The starting design is a 77-residue minibinder whose strands and loops lie against the target, a DAGKc domain-containing protein from an Oscillospiraceae bacterium. All structures and binding changes here are predictions of a computational model, not observations.

Target sequence: MLVYAIFCNIFNKIPLIKQKIHRKIGEKELRIMVFIVGGKSSRNGAERLFGSVFPKLDYIISENFAVINDPNTAVIVEDGADAEIKSALCVIADGDGGFCAFPDGIPLITCGVNPKSTVSFTSRSENGITLSLNRAIHTKNGITEPLEYPVKYLRGFSEFDYMAAFAASLLQ

Starting binder: MSELTEEDIEILENPENYEVLDGKAWKDGKYIRYSLVLKNKKTKKKRVVILARDIETGEITLLFSARIDEKGNIYLD

The binder's fifth strand pairs with the target's backbone from F65 to N69, while binder I74 and L76 rest against target F35. Binder P15, V20, Y34, L36 and L38 cover a hydrophobic helix bearing target F7, I10 and F11. Binder D28 and R33 form salt bridges with target R31 and D58, respectively. Each round edits the binder and compares the result with the parent sequence, the best design so far.

In round 1, Y18F+E59R is predicted to leave the binder about as potent as the parent sequence. Binder position 18 only grazes target F7, with or without its hydroxyl. Arginine at 59 gives up the glutamate's contact with target K20 and hydrogen bond to H22, and binder K71 loses a backbone hydrogen bond to target N64. These contacts appear dispensable, but neither edit is kept.

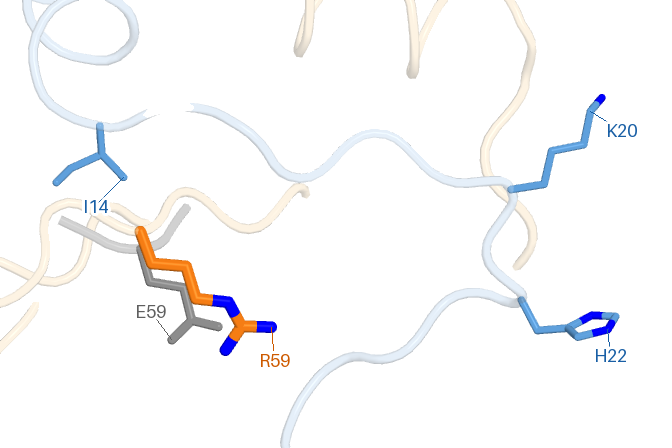
E59R near target I14, K20 and H22, with the old side chain gray, the new one orange and target residues blue. Only one of the repeated predictions is pictured each time, with dashes for its possible hydrogen bonds; the discussion ignores those that don't recur across predictions.

Round 2 tries M1I+I9V, and the modelled interface is about as good as before. Binder position 1 has no lasting contact in either form, and shortening I9, in the first helix, removes only a glancing touch with target R23. The parent sequence stays.

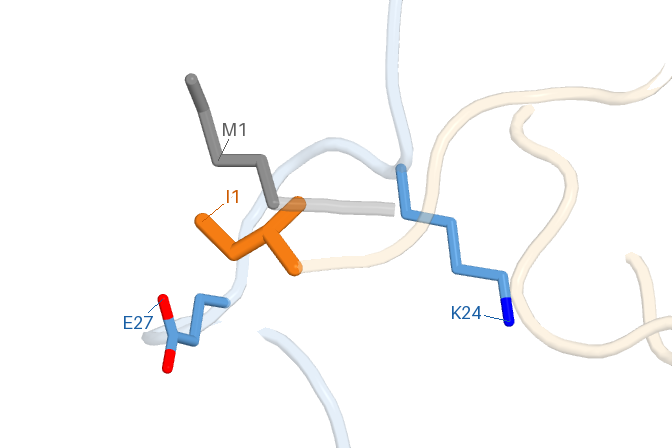
M1I with target K24 and E27.

Round 3 tests I74T, and the computed verdict is strongly detrimental. Threonine preserves the fifth strand's backbone hydrogen bonds to target F65 and V67, still meets F35, and makes a hydrogen bond to S62 where isoleucine simply touched it. The likely cost is a smaller, polar side chain beside an aromatic ring, which the new bond does not repay. I74 stays.

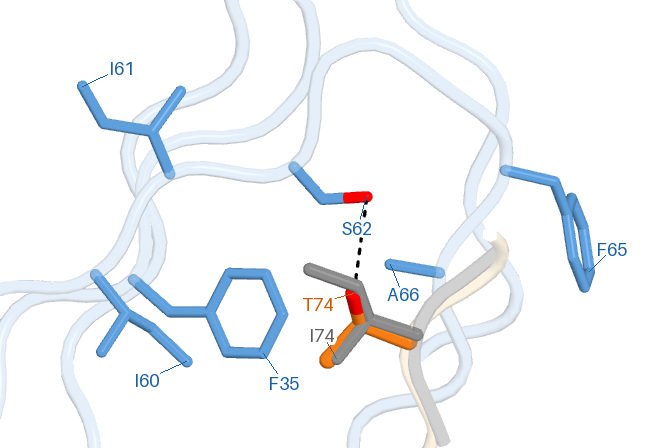
I74T among target F35, I60, S62 and F65.

Swapped into the parent sequence in round 4, S2A+R67D impairs predicted binding. Binder position 2 only brushes the target around I25, and position 67, on the fourth strand, has no stable contact with either charge. Binder L76 does lose touch with target T73, but the contacts do not explain the decline well or single out either edit. Both are dropped.

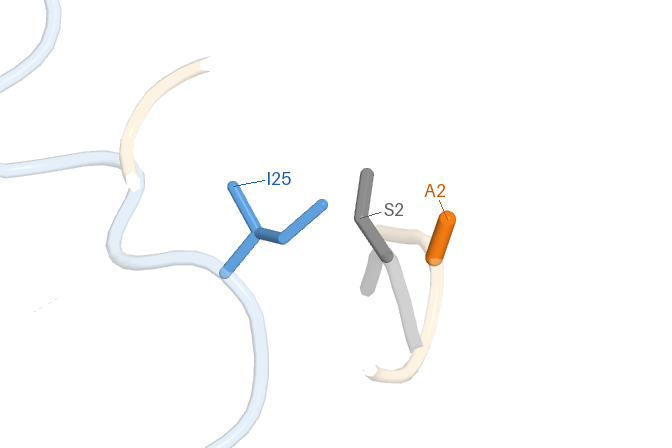
S2A near target I25, with the old binder laid onto the new pose.

In round 5, I60V seems not to matter for modelled binding. This fourth-strand isoleucine lies against target I10, F11 and I14, whereas the shorter valine merely skims K20. Binder L63 meanwhile settles against target I25, perhaps compensating. The parent sequence keeps I60.

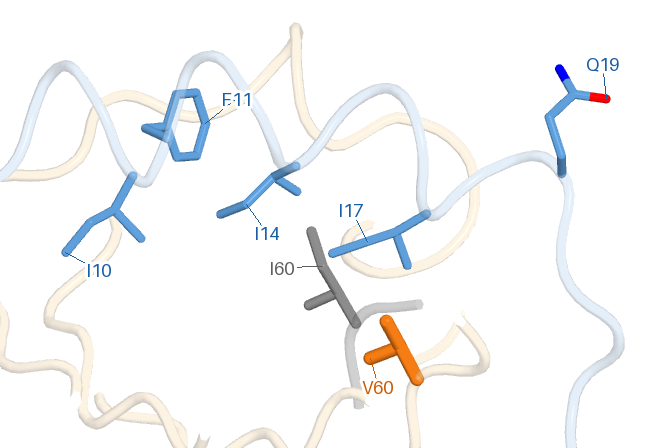
Binder I60V facing target I10, F11 and I14.

Round 6 brings L63F, whose predicted effect is to leave binding as it is. Further along the same strand, the leucine has only faint contact with target I25, E29 and L30, and phenylalanine finds no steady partner. Extra hydrophobic surface presumably earns nothing unless it meets the target. The edit is set aside.

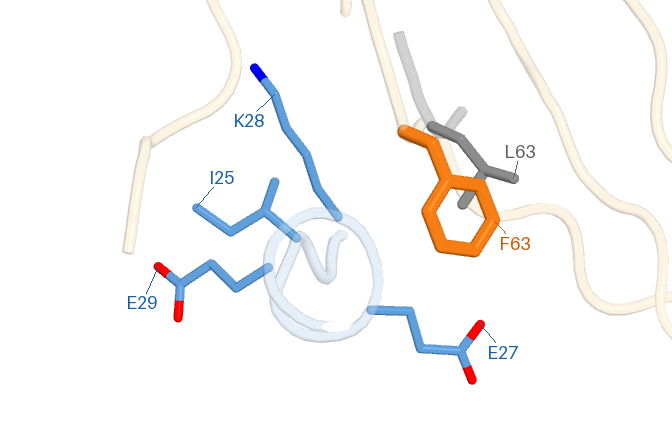
L63F near target I25, E27, K28 and E29.

In round 7, N73M+Y75L may render the binder far less potent, according to the model. On the fifth strand, N73 touches target F65 and hydrogen-bonds to its backbone, while Y75 leans on target V67. Methionine cannot make that side-chain bond, and leucine lacks the broad ring. The variant cannot be placed with confidence, so its contacts are unknown and neither edit can be blamed alone. Both are rejected.

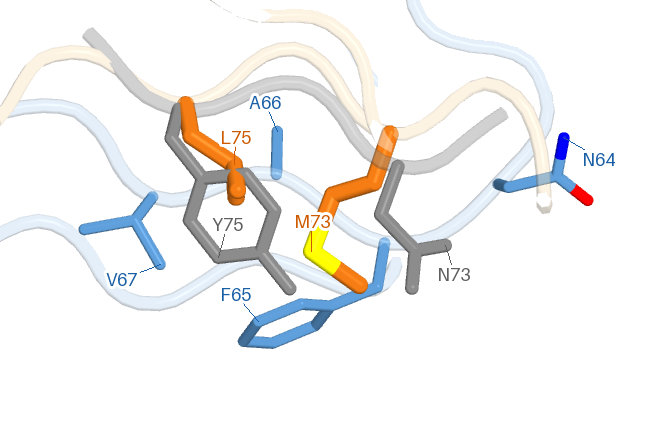
N73M+Y75L beside target N64 through V67, with the variant laid onto the earlier design's pose.

With S35N+D77E in round 8, the predicted interface is better than that of the parent sequence. On the second strand, S35 scarcely reaches target Y59, but the longer asparagine hydrogen-bonds to its backbone. Terminal residue 77 stays peripheral, now brushing target V67 as well as N69, and binder E13 gains a salt bridge with target R23. The new backbone contact is a plausible cause, although neither edit is tested alone. Both enter the parent sequence.

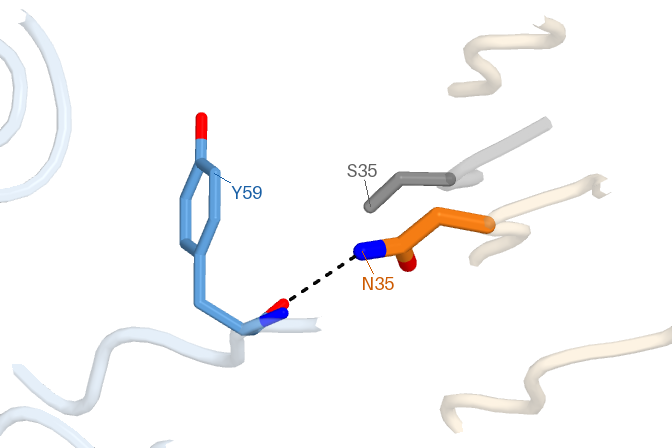
S35N beside target Y59.

Round 9 tests L76F, which the model judges strongly detrimental. The leucine nestles among target F35, I68, D70 and T73. Phenylalanine retains the backbone pairing with V67 and N69 but loses I68 and T73, suggesting that a flat, rigid ring fits this recess poorly. Elsewhere, binder I50 gains contact with target I60, binder R53 approaches the like-charged target K13, and the E13 salt bridge disappears. L76 stays.

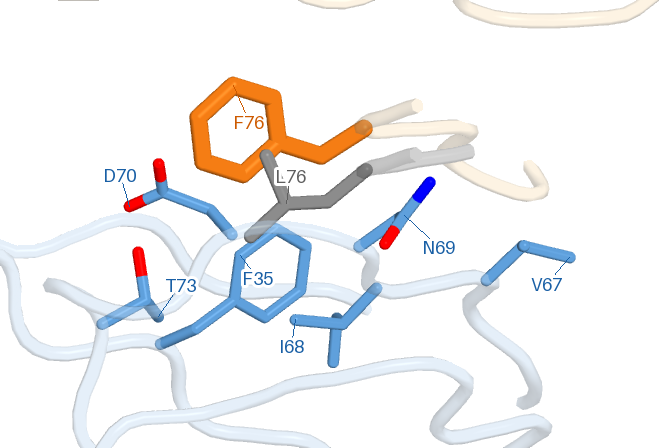
L76F among target F35, I68, D70 and T73.

Introduced in round 10, E16K+R53K does not appreciably alter predicted binding. Binder loop position 16 stays clear of the target. On the third strand, R53 has no steady contact in the current parent sequence, while lysine hydrogen-bonds to the backbone of target N9 and touches I10. Added contacts evidently need not bring a gain, and the pair is not kept.

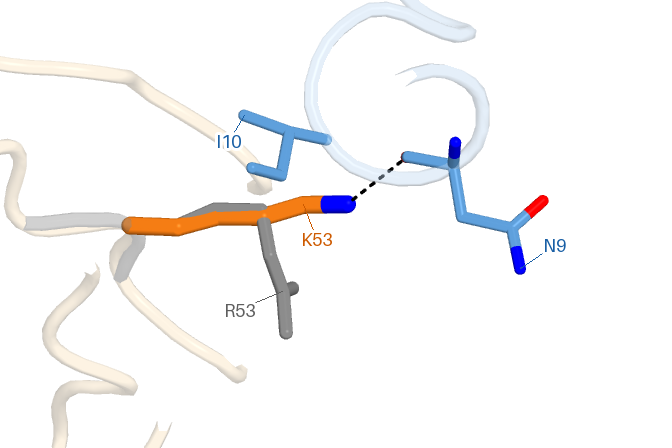
R53K near target N9 and I10, with the old binder laid onto the new pose.

In round 11, I74F seems to hurt modelled binding. The ring keeps the isoleucine's contacts and also reaches target I60 and A66. However, the pose shifts, bringing binder T61 against target R23 and binder F64 against target F35. Taken with the threonine result, this suggests a site that needs both hydrophobicity and a particular size. I74 again stays.

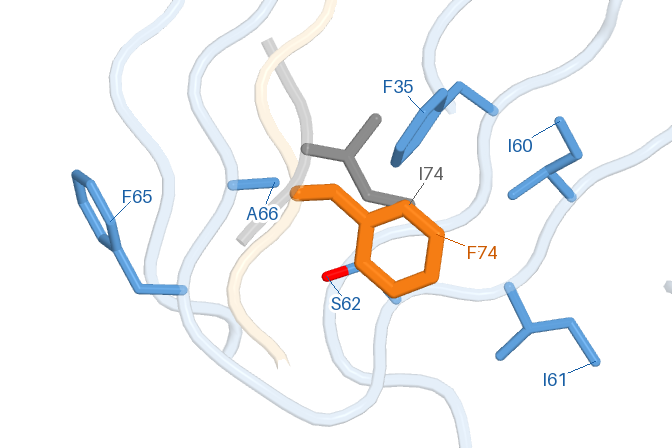
I74F among target F35, I60, S62 and A66.

What L76F+E77H does to predicted binding in round 12 is weaken it greatly. The phenylalanine again misses target I68 and T73, and histidine skims V67 and N69 just as glutamate did. Binder R33 and E59 also lose contact with target R31 and H22, respectively. Since L76F alone causes a large drop, it probably accounts for this one. Neither edit is kept.

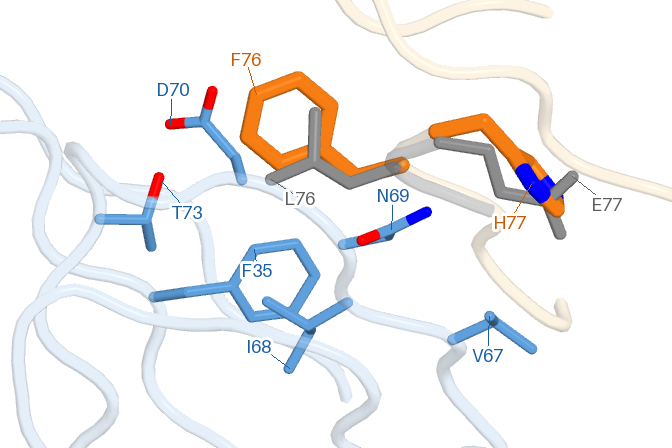
L76F+E77H near target F35 and V67 through D70.

In round 13, Y18F alone is expected to leave potency about equal. This first-strand tyrosine has no steady contact in the current parent sequence, while phenylalanine rests against target F7. The pose shifts, binder I60 gains target I10, and the E13 salt bridge is lost. These changes may offset one another, and Y18 remains.

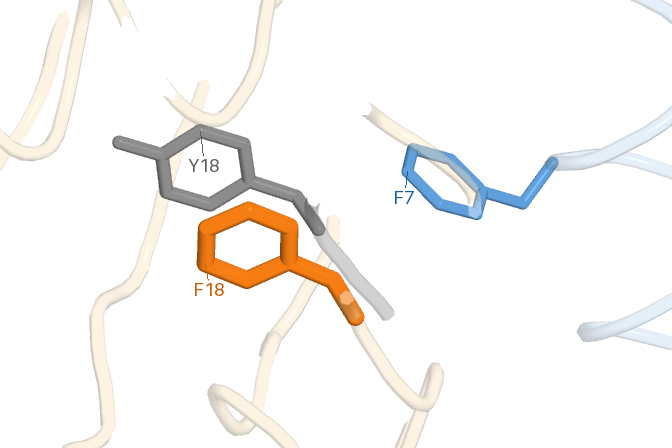
Y18F beside target F7.

Round 14 tries R53L, and the computed interface is likely on a par with that of the parent sequence. Leucine reaches target I10 where arginine had no firm partner, and binder E13 meets target K18. As with lysine, touching I10 from here brings no evident benefit, so R53 remains.

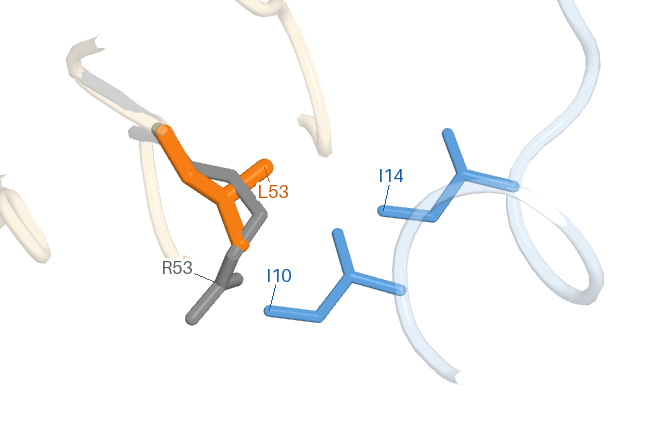
R53L near target I10 and I14, with the old binder laid onto the new pose.

Round 15 tests R33K, and the predicted verdict is beneficial. On the second strand, arginine bridges to target D58 and hydrogen-bonds to the backbone of E29, but also presses against the positively charged R31. Lysine gives up the E29 bond, keeps the salt bridge and lies against D58, still near R31 but no longer pressed against it. Binder D28 now fits against R31, though it also nears the like-charged D58, and binder I50 reaches target I60. The E13 salt bridge goes, as do contacts from binder K24 to target Y59 and binder E59 to target H22. The smaller cation may simply suit this crowded, charged patch better. The edit is kept.

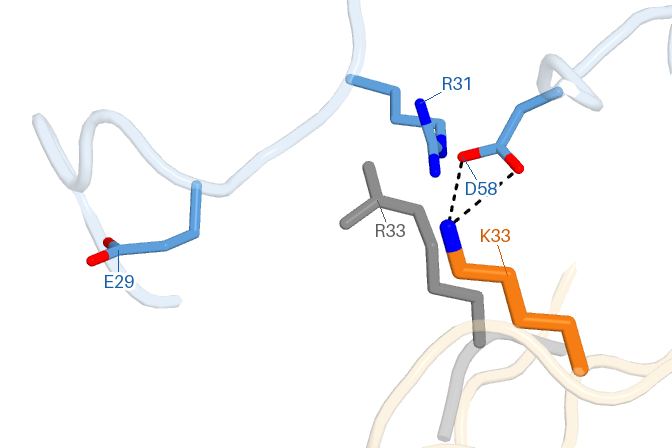
R33K with target E29, R31 and D58.

The best design is therefore R33K+S35N+D77E. It is predicted to bind better than the starting design, with a confidently modelled interface.

Final binder: MSELTEEDIEILENPENYEVLDGKAWKDGKYIKYNLVLKNKKTKKKRVVILARDIETGEITLLFSARIDEKGNIYLE

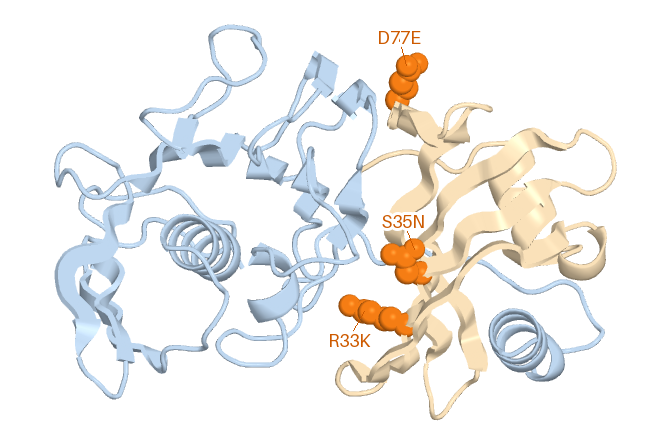
The final complex, with the target pale blue, the binder pale orange and side chains that differ from the start as orange spheres.

For this target, the predictions favor a binder strand paired with target F65 through N69, carrying mid-sized aliphatic side chains toward F35: isoleucine at binder position 74 and leucine at 76. They disfavor a ring at either position, threonine at 74, and replacing N73 and Y75 together. The S2A+R67D pair is also disfavored, for unclear reasons.

On the binder's second strand, they favor lysine over arginine at 33, beside target D58, and support asparagine at 35, reaching the backbone of target Y59, though it was tested only with D77E. Hydrophobic cover of the target's F7 helix persists in the final model, but the edits tried there at binder positions 18, 53 and 60 make little predicted difference. The fit of a side chain appears to matter more than how many residues it touches.